Designing a minibinder for an archaeal dCTP deaminase

A protein surface that offers both backbone hydrogen-bonding groups and nonpolar side chains poses a double problem: a binder must replace the water around the polar groups while fitting closely against the greasy ones. The site considered here, on the dUMP-forming dCTP deaminase from Euryarchaeota, is such a surface. All structures and binding outcomes below are computer predictions rather than measurements.

Target sequence: MILSSSEIERRLRGEDMSGDLVIEPYSEECQQPASYDLRVGGDFVLPPRVCTLVNTLERVELPSDLAATMRCRSSFGRRGVILTAGFVDPGFRGQLTLCLVNMGAEHLTLRKNDRVVQIIFHQVSDGKNAYSGRYQDSTGVIQAR

Starting binder, 78 residues: GEDPNAEVLLDIEAGGEVVARLERVGNQHQLDFLDENLSFEEMELLAQIAMQKVANLAQGRETDPRMEALQAELEAAR

At the start, the binder's third strand pairs with a target strand, with backbone hydrogen bonds from H29 to target L53 and from L31 to target C51. The binder's first helix lies against target L53, T97 and C99. Each round mutates the best binder so far, called the reference, and is judged against it.

1. Q: Does L31->H/V54->A sacrifice binding strength? A: Yes, a large loss is predicted. In the reference, L31 rests against target C51, and V54 on the first helix meets target L53. The variant has no reliable bound structure. A polar ring and a shortened side chain may both weaken the nonpolar fit, but their effects cannot be separated.

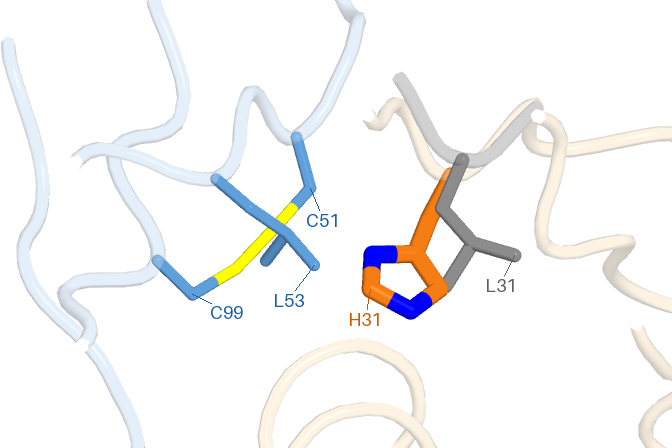
L31->H beside target C51, L53 and C99, with the old side chain gray, the new one orange and target residues blue. These views use one predicted model apiece and draw its polar contacts as dashes; the discussion ignores those that don't recur across predictions.

2. Q: Compare Q28->F/L31->F with the reference: which binds more tightly? A: The reference, by a wide predicted margin. Its Q28, on the third strand, touches target F44 and hydrogen-bonds to the backbone of target V45. With both phenylalanines, the binder cannot be placed with confidence. Extra bulk may prevent the strands from pairing.

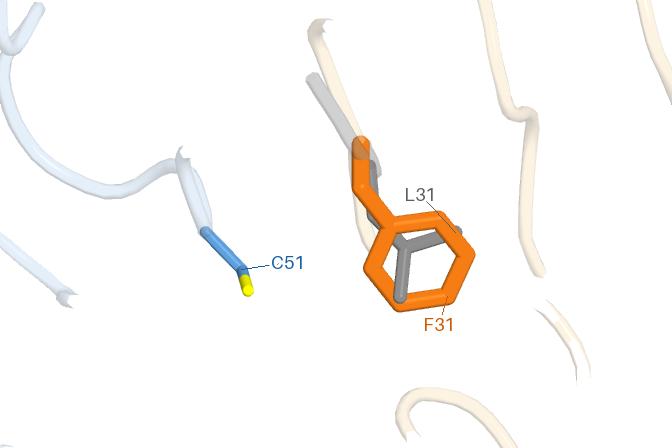
L31->F near target C51, with the variant overlaid on the earlier pose.

3. Q: Is Q30->L/A47->G worth making? A: Probably, yes; a gain in binding is predicted. Binder Q30 touches target P47, whereas leucine also reaches target T52. On the helix, A47 sits against target C99, which glycine only grazes, and the binder shifts. Broader nonpolar contact or room for the helix to settle could explain the gain. This variant becomes the reference.

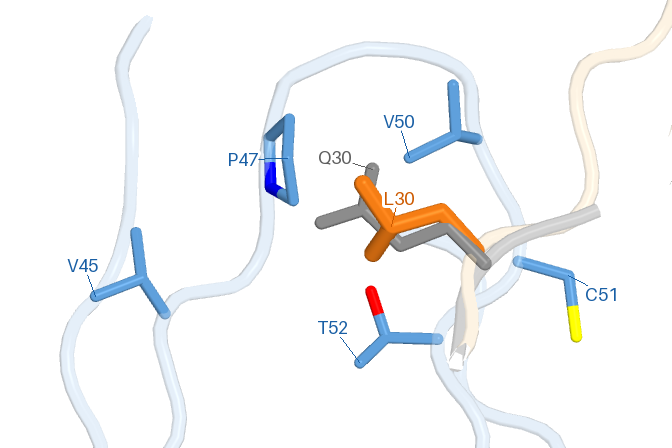
Q30->L among target P47, V50 and T52.

4. Q: Is L31->F/M43->S positive, negative or null for affinity? A: Strongly negative, by prediction. Helix residue M43 only brushes target T84 in the reference, while L31 belongs to the paired strand. No dependable complex emerges. Suspicion falls on F31, which accompanies this result for a second time, though again with a partner mutation.

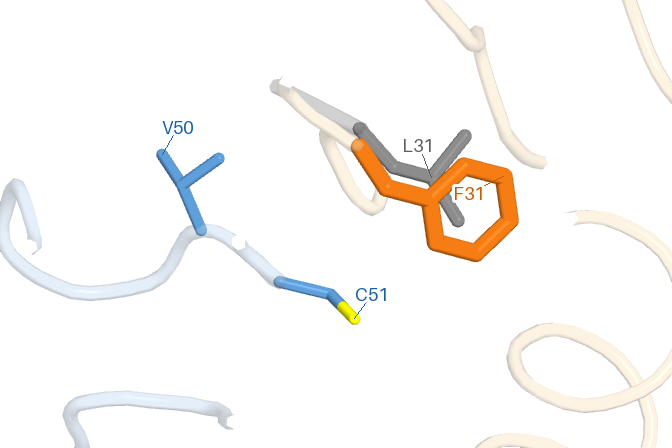
L31->F next to target V50 and C51.

5. Q: How would you describe the impact of E44->V/Q52->R on binding? A: Very negative, as modelled. Helix residue E44 touches target T84 and hydrogen-bonds to the backbone of target A85. Valine keeps the first contact but loses the bond, a plausible cost. Binder Q52 has no steady partner, and arginine merely skims target A144. The binder moves, bringing its M43 against target M103.

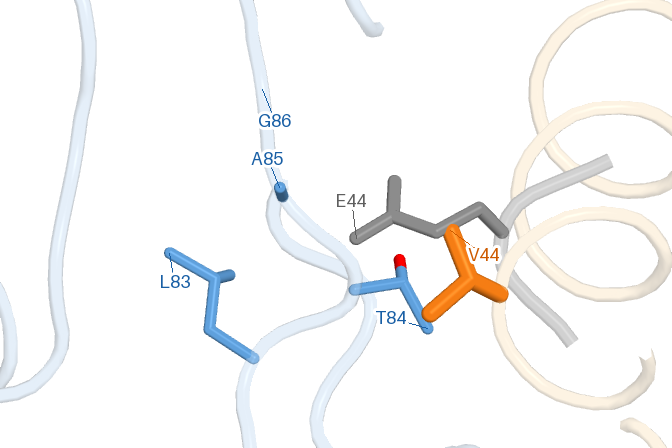
E44->V beside target T84 and A85.

6. Q: Could you help me understand how F33->D/Q59->F affects recognition of the target? A: Predicted recognition suffers badly. In the reference, strand residue F33 nestles against target V50, C51 and V101, while helix residue Q59 makes no lasting contact. The variant finds no convincing placement, perhaps because a small charged group is a poor substitute for a ring on this nonpolar patch.

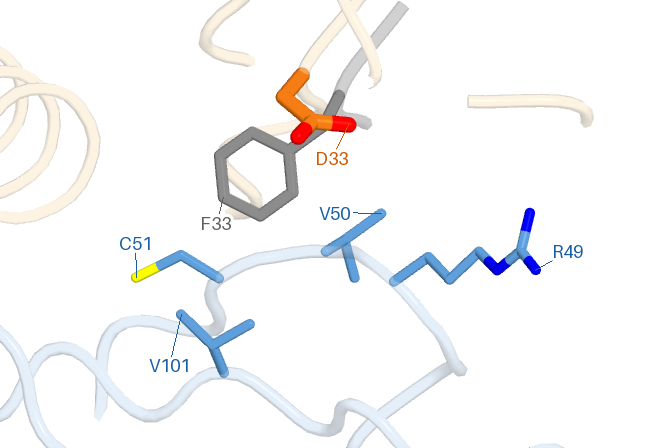
F33->D near target V50, C51 and V101.

7. Q: Does H29->F/E44->V sacrifice binding strength? A: Yes, computed strength drops sharply. Like histidine, F29 contacts target L53 and keeps the backbone hydrogen bond to it. V44 again touches target T84 without bonding to A85. The binder shifts, and its L30 picks up target V50. The resemblance to round 5 suggests that position 44 is responsible.

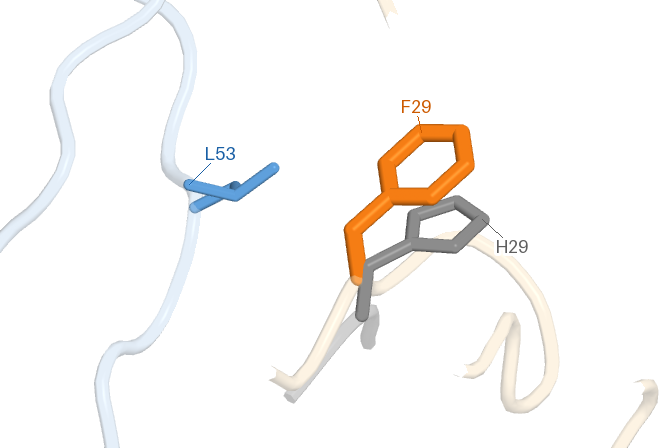
H29->F alongside target L53.

8. Q: Which binds more tightly, L31->I/F40->I or the reference? A: The reference is predicted to. I31 preserves the backbone bond and contact with target C51 and adds target L53. On the helix, however, F40 leans on target I82, which isoleucine scarcely reaches, and binder E44 loses its bond to target A85. The damage therefore seems to lie along the helix.

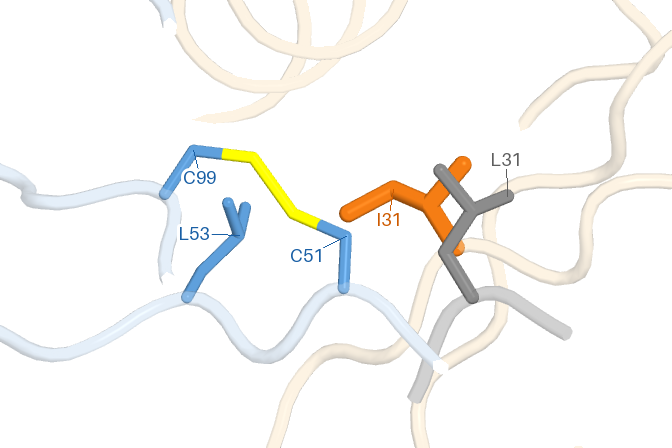
L31->I with target C51, L53 and C99.

9. Q: Thinking about E44->K/M51->E for the binder: is it worth it? A: Probably not; binding is predicted to fall steeply. K44 stays against target T84 but gives up the bond to A85. Helix residue M51 covers target L53, T97 and C99, whereas glutamate only grazes L53, A85 and T97 in a shifted complex. Both the lost bond and a carboxylate on this largely nonpolar surface may contribute.

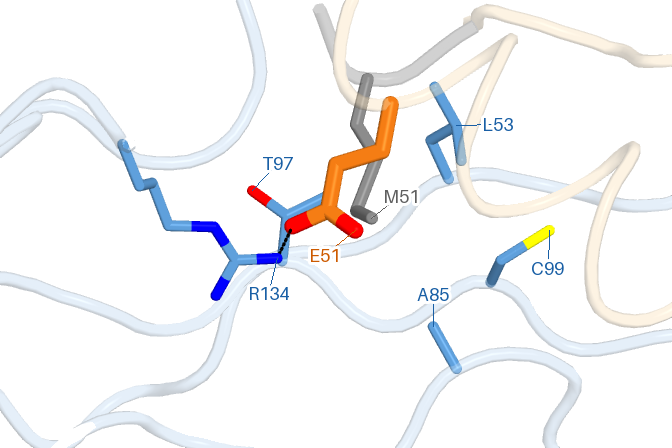
M51->E among target L53, A85, T97 and C99.

10. Q: Would you rate L31->F/E44->D positive, negative or null for affinity? A: Heavily negative, in the prediction. The reference bonds to target C51 and A85 through these positions, but the variant gives no trustworthy structure to inspect. Since every F31 variant so far behaves this way, the round says little about aspartate at 44.

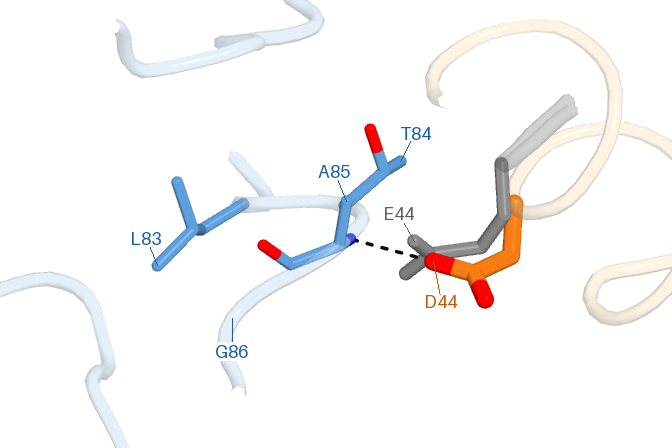
E44->D near target T84, A85 and G86.

11. Q: What is the impact of M43->S/E44->H on binding? A: A large decline is expected. S43, like methionine, only brushes target T84. H44 contacts target T84 and A85 and even retains the hydrogen bond to the A85 backbone, although the binder shifts. The contacts do not explain the loss, but they show that keeping this bond is not enough.

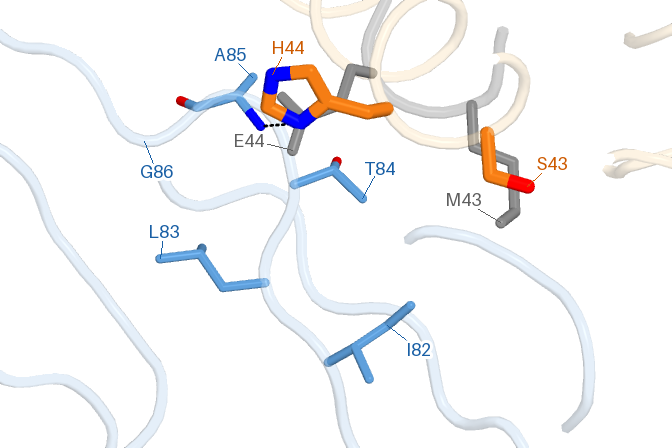
M43->S/E44->H beside target I82, T84 and A85.

12. Q: I wonder, how does L31->D/F33->E affect recognition? A: It suffers severely in the model. Two nonpolar side chains that together cover target V50, C51 and V101 become acids, and no credible bound arrangement remains. Stripping water from neighbouring negative charges to press them against this patch is probably too costly.

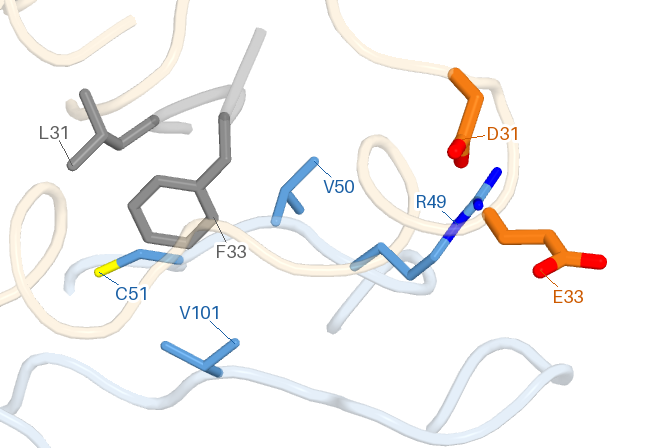
L31->D/F33->E overlaid on the earlier pose, near target V50, C51 and V101.

13. Q: Does F40->R/M51->L sacrifice binding strength? A: Yes, predicted strength falls. L51 keeps methionine's contacts with target L53, T97 and C99 and adds A85, while binder L30 gains target V50. But R40 hardly reaches target I82, and binder E44 loses its bond to target A85. Round 8 shows the same pair of losses, suggesting that F40 helps seat the helix.

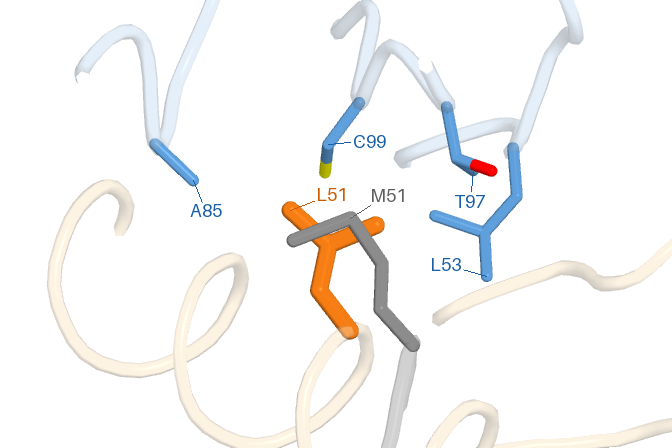
M51->L with target L53, A85, T97 and C99.

14. Q: Compare L30->F/E44->I with the reference: which holds the target more tightly? A: The reference, by a large computed margin. F30 keeps target T52 but loses P47, and I44 touches target T84 without the bond to A85. The binder shifts, and its F40 leaves target I82. Both strand and helix lose contacts, so either mutation could be responsible.

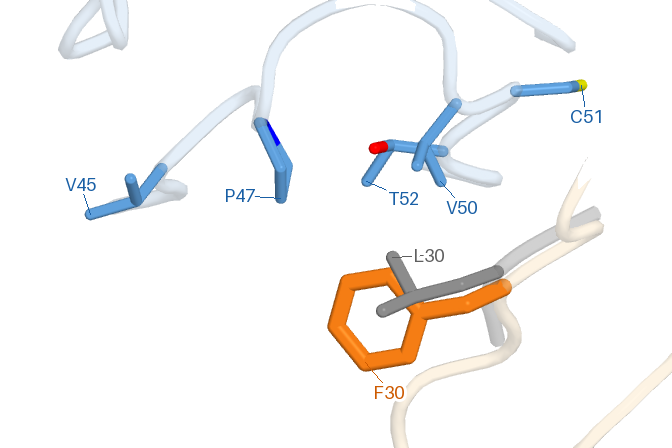
L30->F among target P47, V50 and T52.

15. Q: Is E44->D/M51->K worth trying? A: Probably, yes; tighter binding is predicted. The shorter D44 gives up contact with target T84 but keeps the bond to A85. K51 loses target L53, still lies along T97 and C99, and adds its own hydrogen bond to the A85 backbone. Binder L30 gains target V50, and binder A50 gains target L53. Lysine may suit this spot because its hydrocarbon stem ends in a hydrogen-bond donor, which methionine, leucine and glutamate lack. Both mutations enter the reference and share the credit.

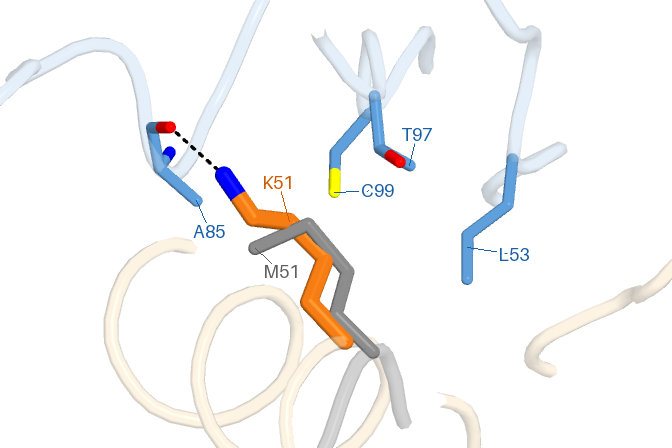
M51->K near target L53, A85, T97 and C99.

16. Q: Is Q28->F/D32->S positive, negative or null for affinity? A: Null, most likely; predicted affinity is about the same. F28 still meets target F44 but loses the bond to V45, and binder L30 slips off target P47. Strand position 32 only skims target V50 with either side chain. The reference stays, and the tolerance of F28 here points further toward F31 as the problem in round 2.

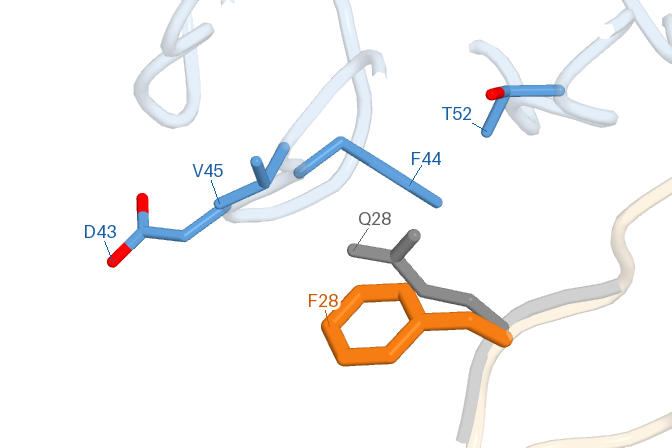
Q28->F beside target D43, F44 and V45.

17. Q: How would you describe the impact of F33->R/R66->P on binding? A: Negative, by prediction. F33 sits against target C51 and V101, whereas arginine makes only glancing contact with target R49, V101 and M103 as the binder shifts. On the second helix, R66 has no steady partner and proline just brushes target Y135. Loss of the ring's nonpolar contacts seems the likelier cause, though proline can also disturb a helix.

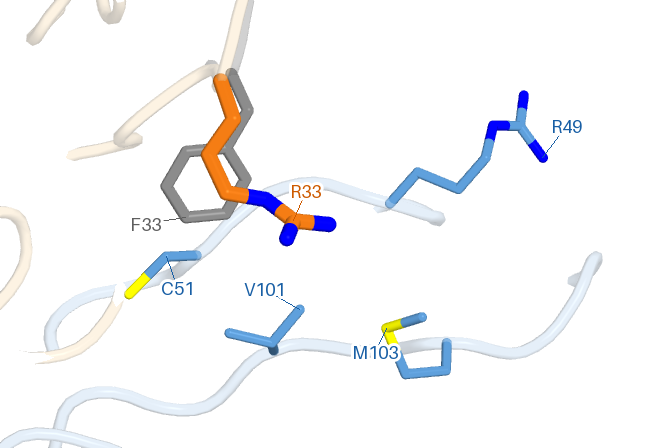
F33->R among target R49, C51, V101 and M103.

18. Q: Can you explain what H29->A/L31->Y does to recognition? A: Modelled recognition deteriorates greatly. These positions pair with target L53 and C51 in the reference, and the variant cannot be reliably positioned. Tyrosine may crowd the paired strands, as suspected for other rings at 31, while alanine offers target L53 less surface.

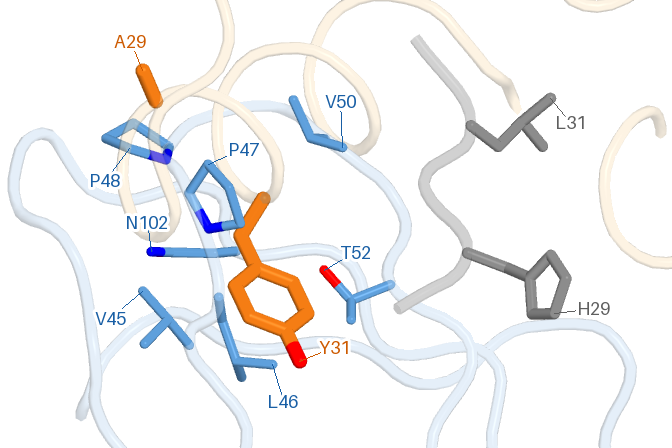
H29->A/L31->Y overlaid on the earlier pose, with target V45, P47, V50 and T52.

19. Q: Does D32->S/K53->R sacrifice binding strength? A: No, predicted strength improves. Position 32 still only grazes target V50, and neither lysine nor arginine at binder helix position 53 has a steady target contact. Elsewhere, binder F40 and D44 both gain contact with target T84. The effect may be indirect, since the mutated residues' own contacts do not explain it. Both mutations are kept.

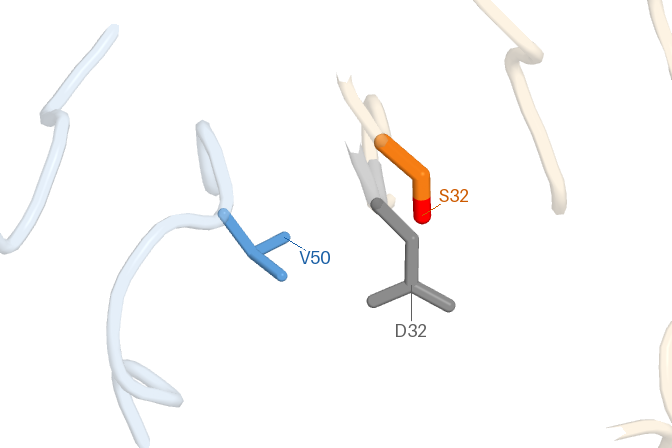
D32->S next to target V50.

The round 19 variant is the best overall, with far better predicted binding than the start. It carries Q30->L/D32->S/E44->D/A47->G/M51->K/K53->R.

Final binder: GEDPNAEVLLDIEAGGEVVARLERVGNQHLLSFLDENLSFEEMDLLGQIAKQRVANLAQGRETDPRMEALQAELEAAR

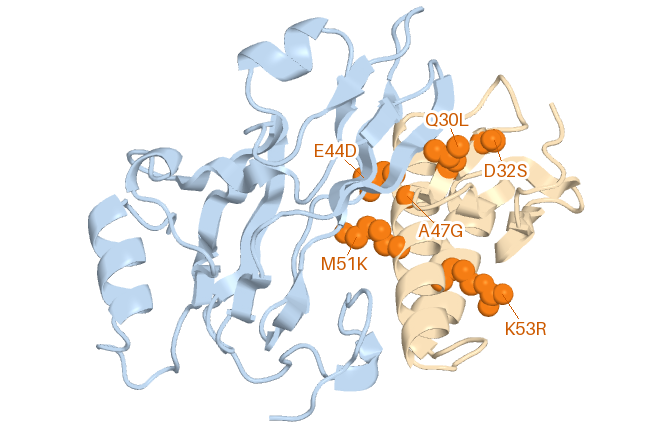
The final complex, with the target pale blue, the binder pale orange and side chains that differ from the start as orange spheres.

The predictions favor a binder that pairs a strand with the target, through backbone bonds from positions 29 and 31 to target L53 and C51, and surrounds that pairing with nonpolar side chains. Leucine at 30 covers target P47, V50 and T52, leucine at 31 fits against target C51, and phenylalanine at 33 meets target C51 and V101. Position 28, beside target F44, appears more forgiving.

Along the helix, they favor phenylalanine at 40 against target I82 and T84, and an acidic residue at 44 bonded to the target A85 backbone. Aspartate there does best in company with lysine at 51, which in the final design bonds to the backbones of target A85 and T97. Binder Q48, A50 and R61 add contacts with target A85, L53 and R134, respectively.

The predictions disfavor rings or an acid at 31, charge at 33, isoleucine or arginine at 40, non-acidic residues at 44 and glutamate at 51. Because every round changes two residues, these preferences are inferences, firmest where the same pattern recurs with different partner mutations.